# Minibinder design against Bacteroidota tRNA (guanine-N(7)-)-methyltransferase

Target sequence: MRRQKMYRFEQNRLAPNVIERGKPLYSTIKGKWHPDYFQNDNPIVLELGCGKGEYTVGLASAYPDKNFIGVDIKGDRIARGSQAALAGDLANVAFLRTDIQYLDEFLAEGEVSEIWITFPDPQPRDKQEKHRLTYKTFLAKYATLLQPGGVLHLKTDNTPFYEYSLESLPANGFTILEATDNLYESPLNNLHLGIKTKYEAMFFEKGFSIKYLQSKKNG

Starting binder sequence: SEARRRLKAAAALVFIELLDRYPDRASPRFLQFMGSEMREAVRTVDDPDELRARLERAVEEFVAREDAR

Predicted starting complex, target first:
Amino acid sequence: MRRQKMYRFEQNRLAPNVIERGKPLYSTIKGKWHPDYFQNDNPIVLELGCGKGEYTVGLASAYPDKNFIGVDIKGDRIARGSQAALAGDLANVAFLRTDIQYLDEFLAEGEVSEIWITFPDPQPRDKQEKHRLTYKTFLAKYATLLQPGGVLHLKTDNTPFYEYSLESLPANGFTILEATDNLYESPLNNLHLGIKTKYEAMFFEKGFSIKYLQSKKNG
Amino acid sequence: SEARRRLKAAAALVFIELLDRYPDRASPRFLQFMGSEMREAVRTVDDPDELRARLERAVEEFVAREDAR
């Protein structure tokens, strides 16, 4: 187990699709994703908290005319998605190792077309509000990174986080376009192409409903 | 088509699951084999369940051959 974790970190170090501390692009990539990594003008889609990259890689396979960046701090998880993308010859995939609070160090104003927040830590206590990924300081950051009319998606199993986000998004520069407290039994279920991470499948088997929000940045 | 998009997404998920199932086997040979099998399966199979079964069998057979070497 520890030996396999160290092997995955070494895979990341060698992988051209992993942007992490110690690599040249880590310090230069802001504002340069199109010319210096993807080498096309296709829309960039972020997944925040990508884990093993099932969503990132699955969507990239389905939408070759979009570019995908999976963001997670956990290198051992990213290695799986990174290696799958390389084996599949997916040039439209990158993984970025960073804490989400530092996204603006790696992405410029207007550089991103869509953001997916997938199963974020709910941060349920009142004193934890500023750590919620839909708290006003994070929403301001997303609004800066998103192009005009850019879209923010949320998937979560956590009802309090969903309800918080329903209030926080409109208060902080976003307009909710679609919302459901039961994604899998709604017409919106097609948006994720049936993709379930292992984590997501576990909650589904326990009978939790999956909530979904689609919102547009104002302006 | 959306059906084709769903199939491609399903293949990617299966691949990540198989990497997790065989963590000691993620060699260049294994990754090349899996990429080739994934591309062929997506081209020739229309059913996600059949796709999964095909990829799982292909990897099991590959692992068995590698273990016999």

All complexes here are computer models, and the binding outcomes are predicted from them rather than measured.

## The target's A84 patch and basic residues

Trial 1 makes F15L+G35W in the binder. F15, on helix 1, rests against target A84 and A87, while G35, on helix 2, only grazes A87. Computed binding goes down, so the starting design remains the incumbent. L15 keeps only A84. W35 hydrogen-bonds to the A84 backbone and covers target A84, A87, G88 and L90, but binder R39 and A26 lose their polar contacts. The bulky indole may disturb the fit, though this trial does not separate the mutations.

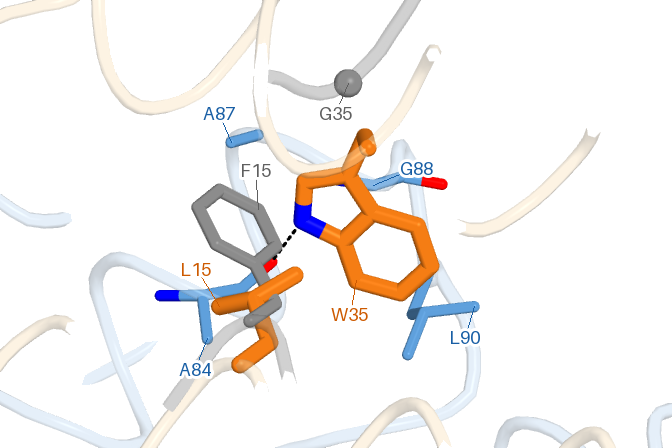
F15L+G35W beside target A84, A87, G88 and L90, with old side chains gray, new ones orange and target residues blue. Each close-up shows one of several predicted models, with close polar atoms joined by dashes; some don't hold up in repeat predictions, and the text doesn't count them.

Trial 2 tries E2M+D20E on helix 1. E2 brushes target N190, and D20 forms salt bridges with target K52 and R80. Computed binding holds steady, and neither mutation is kept. M2 just reaches target L193, and E20 retains both bridges, suggesting that either length of acidic side chain serves here.

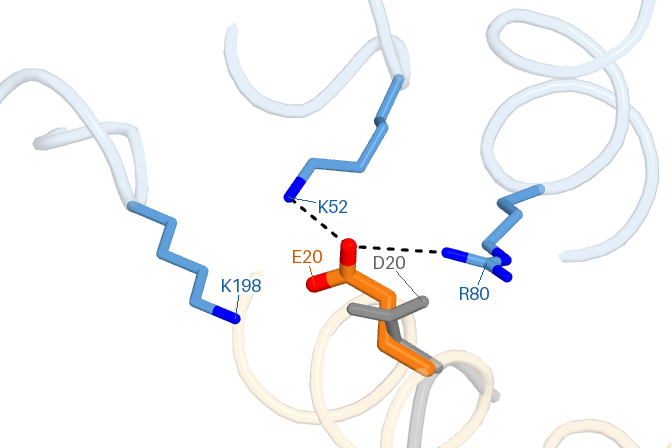
D20E with target K52, R80 and K198.

## Helix 1 and the turn into helix 2

Trial 3 combines L13F+I16Q+A26P+M38I. L13 lies against target E54 and I195, and I16 against E54, V57 and A84. The backbone of loop residue A26 hydrogen-bonds to target Y7, and M38 skims target G88. Computed binding falls sharply, and the set is discarded. The variant cannot be placed reliably, so its contacts are unknown. Crowding at position 13 or a buried polar amide at 16 could be responsible.

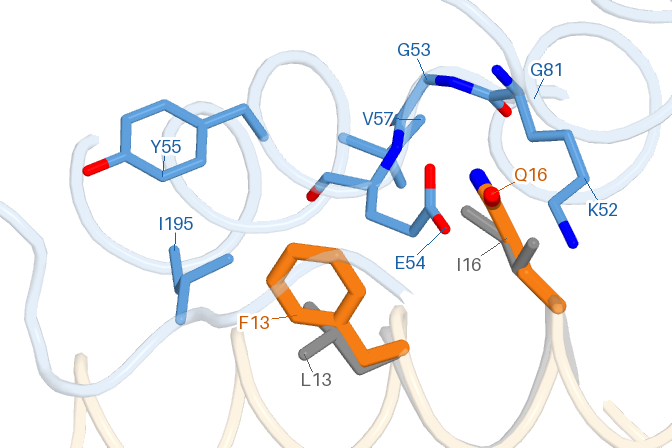
L13F and I16Q, laid onto the incumbent's pose, near target E54, V57 and I195.

Trial 4 introduces R5F+A9L+A12S+P23F. R5 hydrogen-bonds to the backbone of target A62 and leans on A62 and Y63. A9 nestles among target G58, L193 and I195, A12 meets target V57, and P23 lightly touches target Q4. The result is a large drop in computed binding, and the incumbent stays. No dependable bound arrangement emerges. Leucine may be too large for position 9, but any of these mutations could contribute.

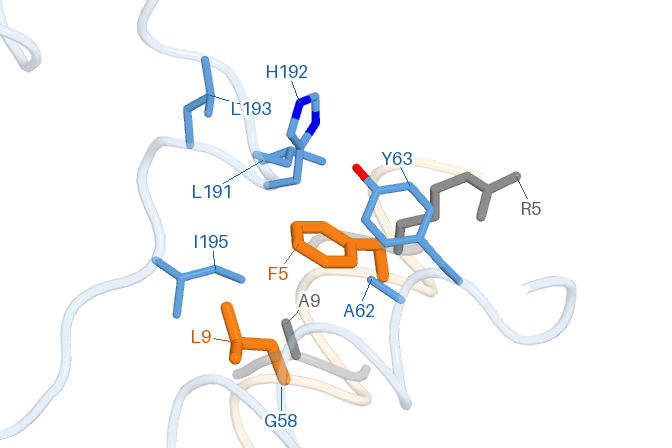
R5F and A9L near target G58, A62, Y63, L193 and I195.

In trial 5, R5L+A12T replaces the arginine on target A62 and Y63 and the alanine on target V57. Computed binding goes down, and the pair is dropped. L5 preserves the packing but cannot make arginine's hydrogen bond. T12 touches target V57 and G58 and hydrogen-bonds to S61, yet binder I16 leaves V57, and binder D24 and R39 lose hydrogen bonds. The branched threonine may nudge the helix out of place.

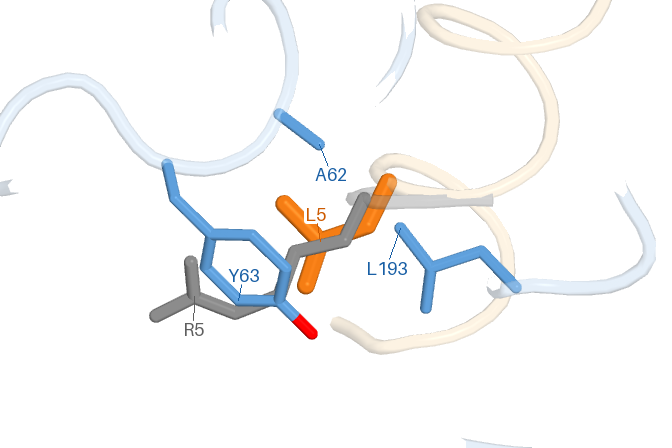
R5L beside target A62, Y63 and L193.

Trial 6 makes P28E on helix 2, where the proline has no lasting contact with the target. Computed binding is essentially unchanged, and P28 stays. The glutamate finds no regular partner either, which probably explains the indifference.

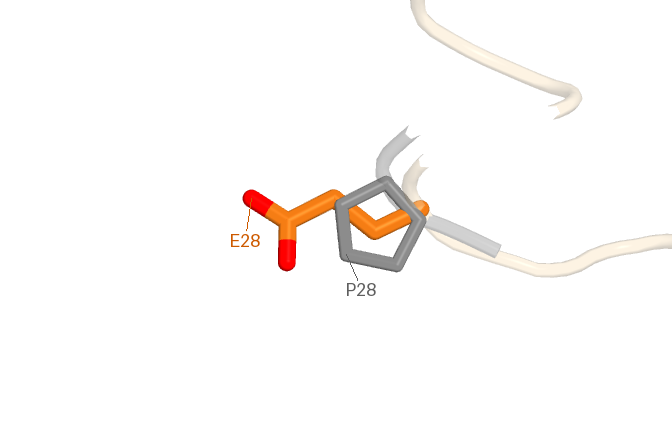
P28E, with no target residue near enough to draw.

Trial 7 pairs R5L+R6N. R5 engages target A62 and Y63, while R6 hydrogen-bonds to target N190 and lies along L193. Computed binding drops steeply, so both arginines remain. The model gives no trustworthy placement for the variant. It fares worse than the R5L variant of trial 5, hinting that position 6 needs more reach than asparagine offers, although R6N is not tested alone.

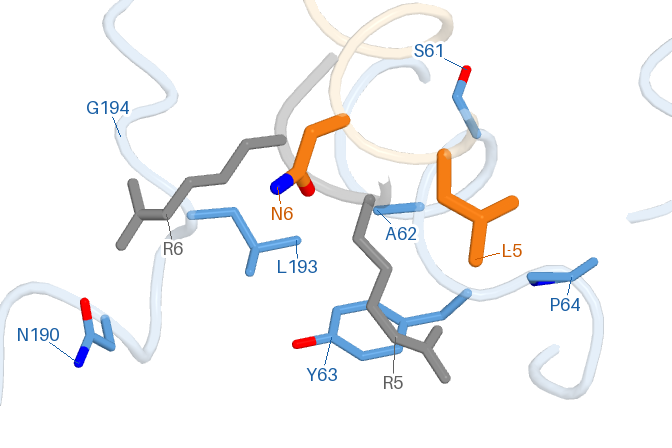
R5L+R6N near target A62, Y63, N190 and L193.

## The hydrophobic face of helix 1 and its flanks

Trial 8 tests E2L+L13V. E2 is in marginal contact with target N190, and L13 sits on target E54 and I195. Computed binding goes up, and this variant becomes the incumbent. L2 settles against N190, and V13 keeps both partners. Binder I16 gains target G53 and G81, and R5 gains target L193, though R6 loses its hydrogen bond to N190. A shorter side chain at 13 may let the helix seat more closely.

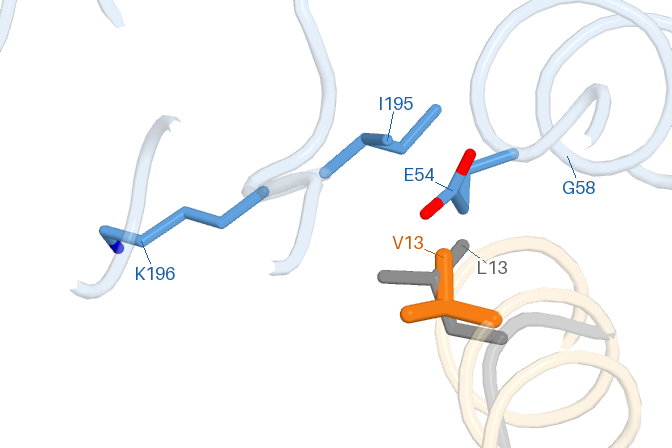
L13V among target E54, G58, I195 and K196.

Trial 9 applies F15L alone, replacing the ring that rests on target A84 and A87. Computed binding rises, and L15 is carried forward. The leucine only brushes those alanines, while binder L19 gains target Q83 and binder L31 gains A87. Binder V13 loses target I195, and R39 loses its salt bridge to target D89. Less bulk may let neighboring side chains approach. The result points toward G35W as the liability in trial 1, although the backgrounds differ.

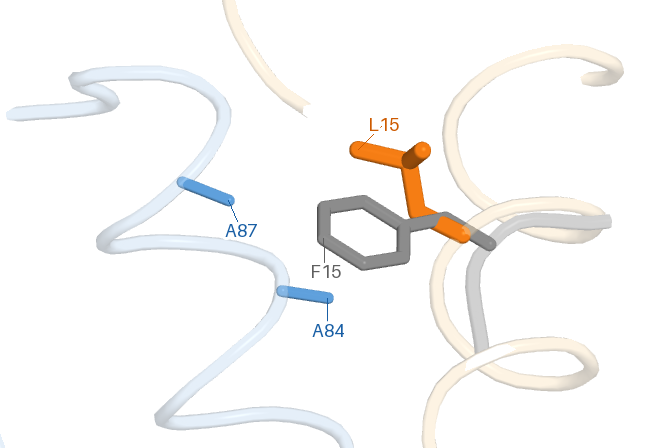
F15L facing target A84 and A87.

Trial 10 is L19I, at a leucine touching target Q83 and A84. There is little change in computed binding, and the incumbent stands. I19 adds target R80, and binder D20 gains a salt bridge to target R8, but binder I16 loses A84. These shifts may offset one another.

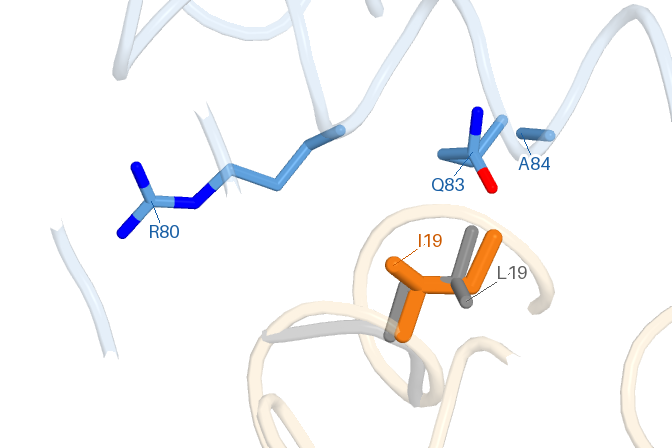
L19I beside target R80, Q83 and A84.

Trial 11 makes K8I. Binder K8 lies against target S61 and A62, with a hydrogen bond from its own backbone to S61. Computed binding stays level, and the mutation is not adopted. I8 retains only the packing on S61, while binder D20 again bridges to target R8. The lysine's charge appears dispensable.

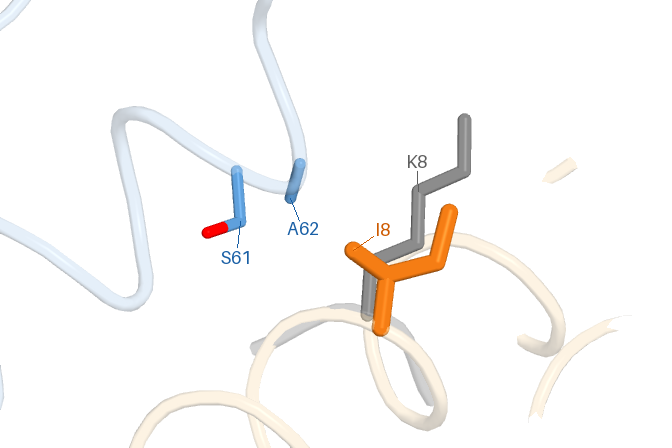
K8I next to target S61 and A62.

Trial 12, L2E, restores the starting glutamate where leucine rests on target N190. Computed binding hardly moves, so L2 remains. E2 only grazes N190, and binder R5 loses its hydrogen bond to target A62, while binder I16 and D20 pick up target R80 and R8, respectively. Since the reversal costs so little, L13V is the likelier source of the gain in trial 8.

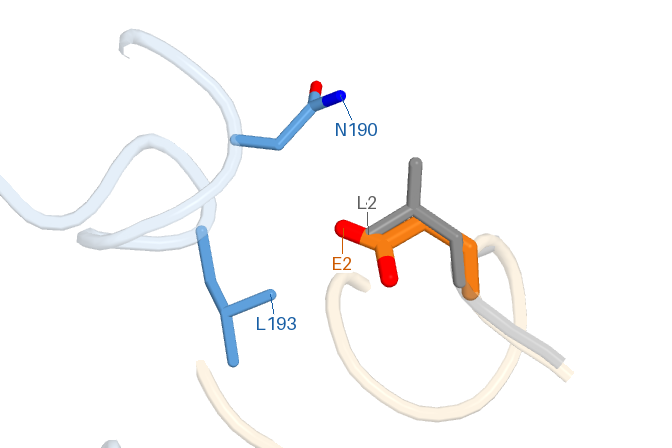
L2E near target N190 and L193.

Trial 13 brings together K8L+A9V+L19M+R39H. K8 contacts target S61 and A62; A9 meets target G58, L193 and I195; L19 touches target Q83 and A84; and R39 skims target A87, G88 and D89. Computed binding comes out about even, and none is retained. L8 stays on S61, V9 keeps alanine's partners, and H39 has no persistent contact. M19 adds target R80 and a backbone hydrogen bond to target R8. The binder loop gains target Q11, but V13 loses target E54. Position 9 seems to have room for valine, at least in this combination.

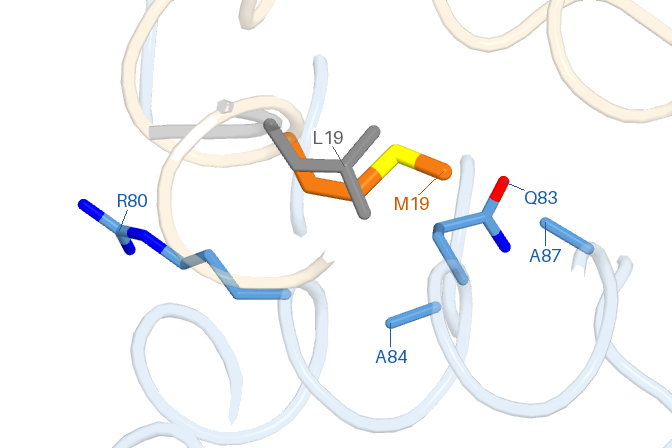
L19M with target R80, Q83, A84 and A87.

## The binder loop and the target's R80 helix

Trial 14 makes K8R+I16V+L19I+A26V. K8 sits on target S61 and A62, and L19 on target Q83 and A84. I16 is surrounded by target K52, G53, E54, V57, G81 and A84, while A26 is loosely near target Y7, Q11 and Q83. Computed binding goes up, and all four mutations enter the incumbent.

Binder R8 keeps its backbone hydrogen bond to S61 and adds side-chain bonds to the backbones of S61 and A62, a role suited to its guanidinium group. V16 trades G53 and G81 for target R80, I19 also reaches R80, and V26 rests on Q11 and Q83. Binder L15 gains A84, and D20 bridges to target R8. L19I alone is neutral in trial 10, so the gain probably involves the other mutations, whose shares cannot be separated.

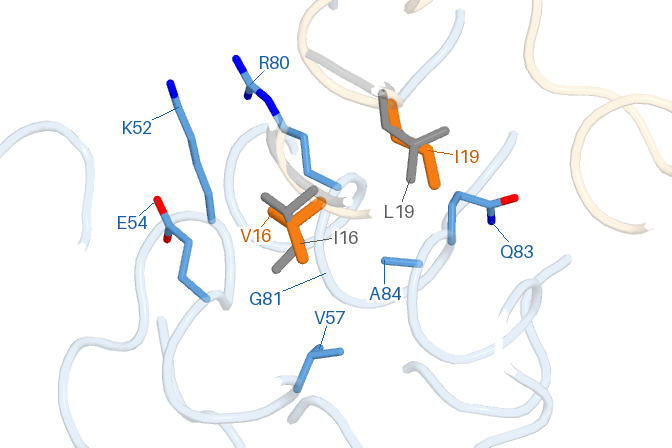
I16V and L19I against target K52, E54, V57, R80, Q83 and A84.

Trial 15 tries R5M+D24L. R5 hydrogen-bonds to the target A62 backbone and contacts A62, Y63 and L193, and loop residue D24 lies on target Y7. Computed binding is much the same, leaving the incumbent in place. M5 keeps Y63 and L193, while L24 touches target Q4 as well as Y7. Either the arginine's hydrogen bond matters little or the added loop packing compensates.

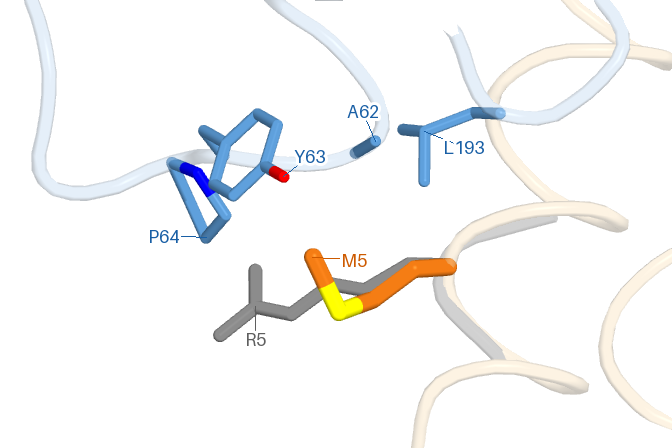
R5M beside target A62, Y63, P64 and L193.

Trial 16 tests V13A+I19R. V13 contacts target E54 and I195, and I19 lies across target R80, Q83 and A84. Computed binding goes down by a wide margin, and the pair is rejected. The modelled placement is too uncertain to give contacts. Alanine may leave a gap at 13, and arginine at 19 would bring positive charge close to target R80, so either could be at fault.

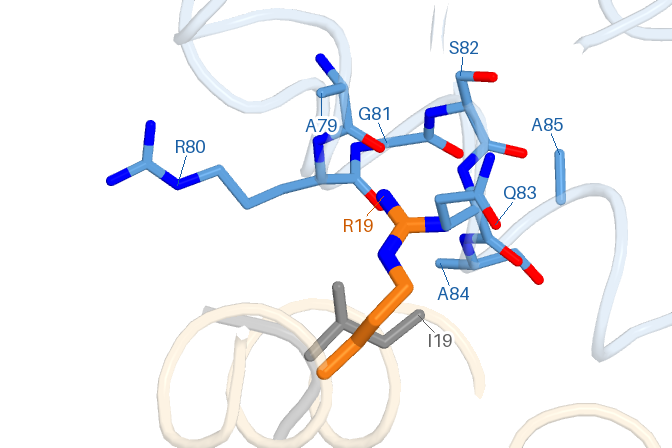
I19R, laid onto the incumbent's pose, near target R80, Q83 and A84.

Trial 17 makes M34K on helix 2, where methionine only just reaches target A87. A steep fall in computed binding follows, and M34 stays. K34 is equally marginal at A87, binder L15 gains that residue, and binder R8 loses its backbone hydrogen bond to target S61. These small changes do not explain so large a loss. Possibly methionine supports the binder's own hydrophobic core, where a charge would be costly.

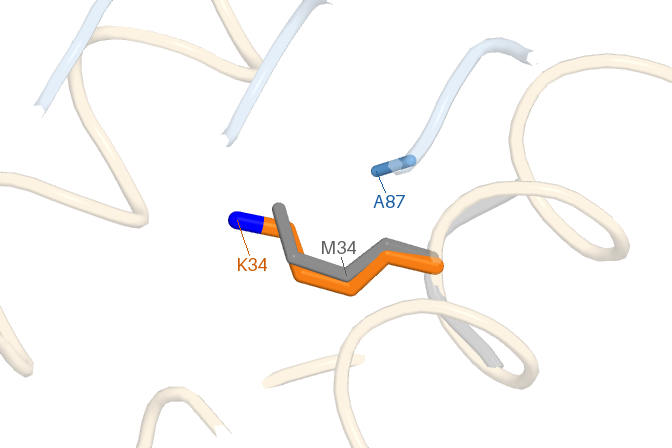
M34K near target A87.

Trial 18 combines L15H+D20Q. L15 rests on target A84, and D20 forms salt bridges with target R8, K52 and R80. Computed binding goes down, and the incumbent is retained. H15 still touches A84, and Q20 lies against K52 and R80 without any salt bridges. Binder V16 loses target V57 and R80. Since glutamate is tolerated in trial 2, the missing charge is a likely cause, though histidine may contribute.

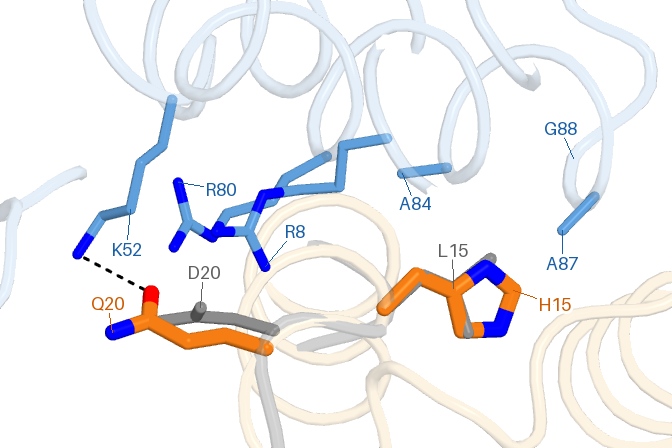
L15H+D20Q with target R8, K52, R80, A84 and A87.

## The whole interface

The best design is that of trial 14, carrying E2L+K8R+L13V+F15L+I16V+L19I+A26V. Its computed binding is far above that of the start, and its interface is predicted with confidence.

Final binder sequence: SLARRRLRAAAAVVLVELIDRYPDRVSPRFLQFMGSEMREAVRTVDDPDELRARLERAVEEFVAREDAR

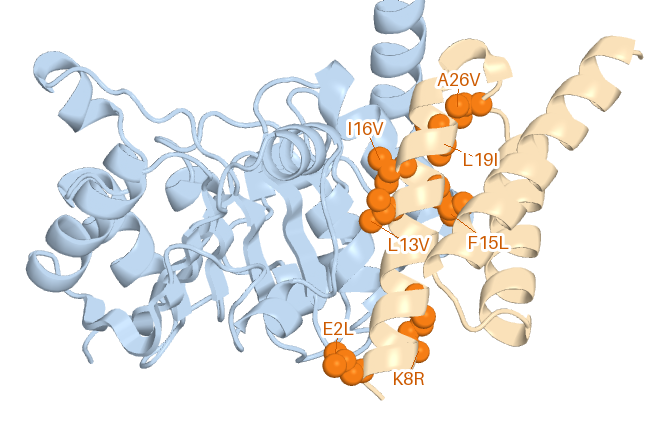
The final complex, with the target pale blue, the binder pale orange and side chains that differ from the start as orange spheres.

The predictions favor a helix 1 face of compact hydrophobic side chains. Binder A9 and A12 fit close to target V57, G58, L193 and I195, with V13 on target E54 and I195. Binder L15, V16 and I19 gather around target A84. Leucine outperforms phenylalanine at 15, and valine probably outperforms leucine at 13.

Around this face, the models favor an acid at binder position 20 for target R8, K52 and R80, and arginine at 6 for target N190 and L193. Arginine at 8, by target S61 and A62, and valine at 26, on target Q11 and Q83, belong to a favorable combination. Binder positions 2, 8 and 28 tolerate the alternatives tried, and methionine can stand in at 5 alongside D24L.

The clearest mutation to avoid is M34K. With less certainty, because they appear only in combinations, the predictions also disfavor leucine at 9, serine or threonine at 12, phenylalanine or alanine at 13, glutamine at 16 or 20, arginine at 19, asparagine at 6, leucine at 5 and tryptophan at 35.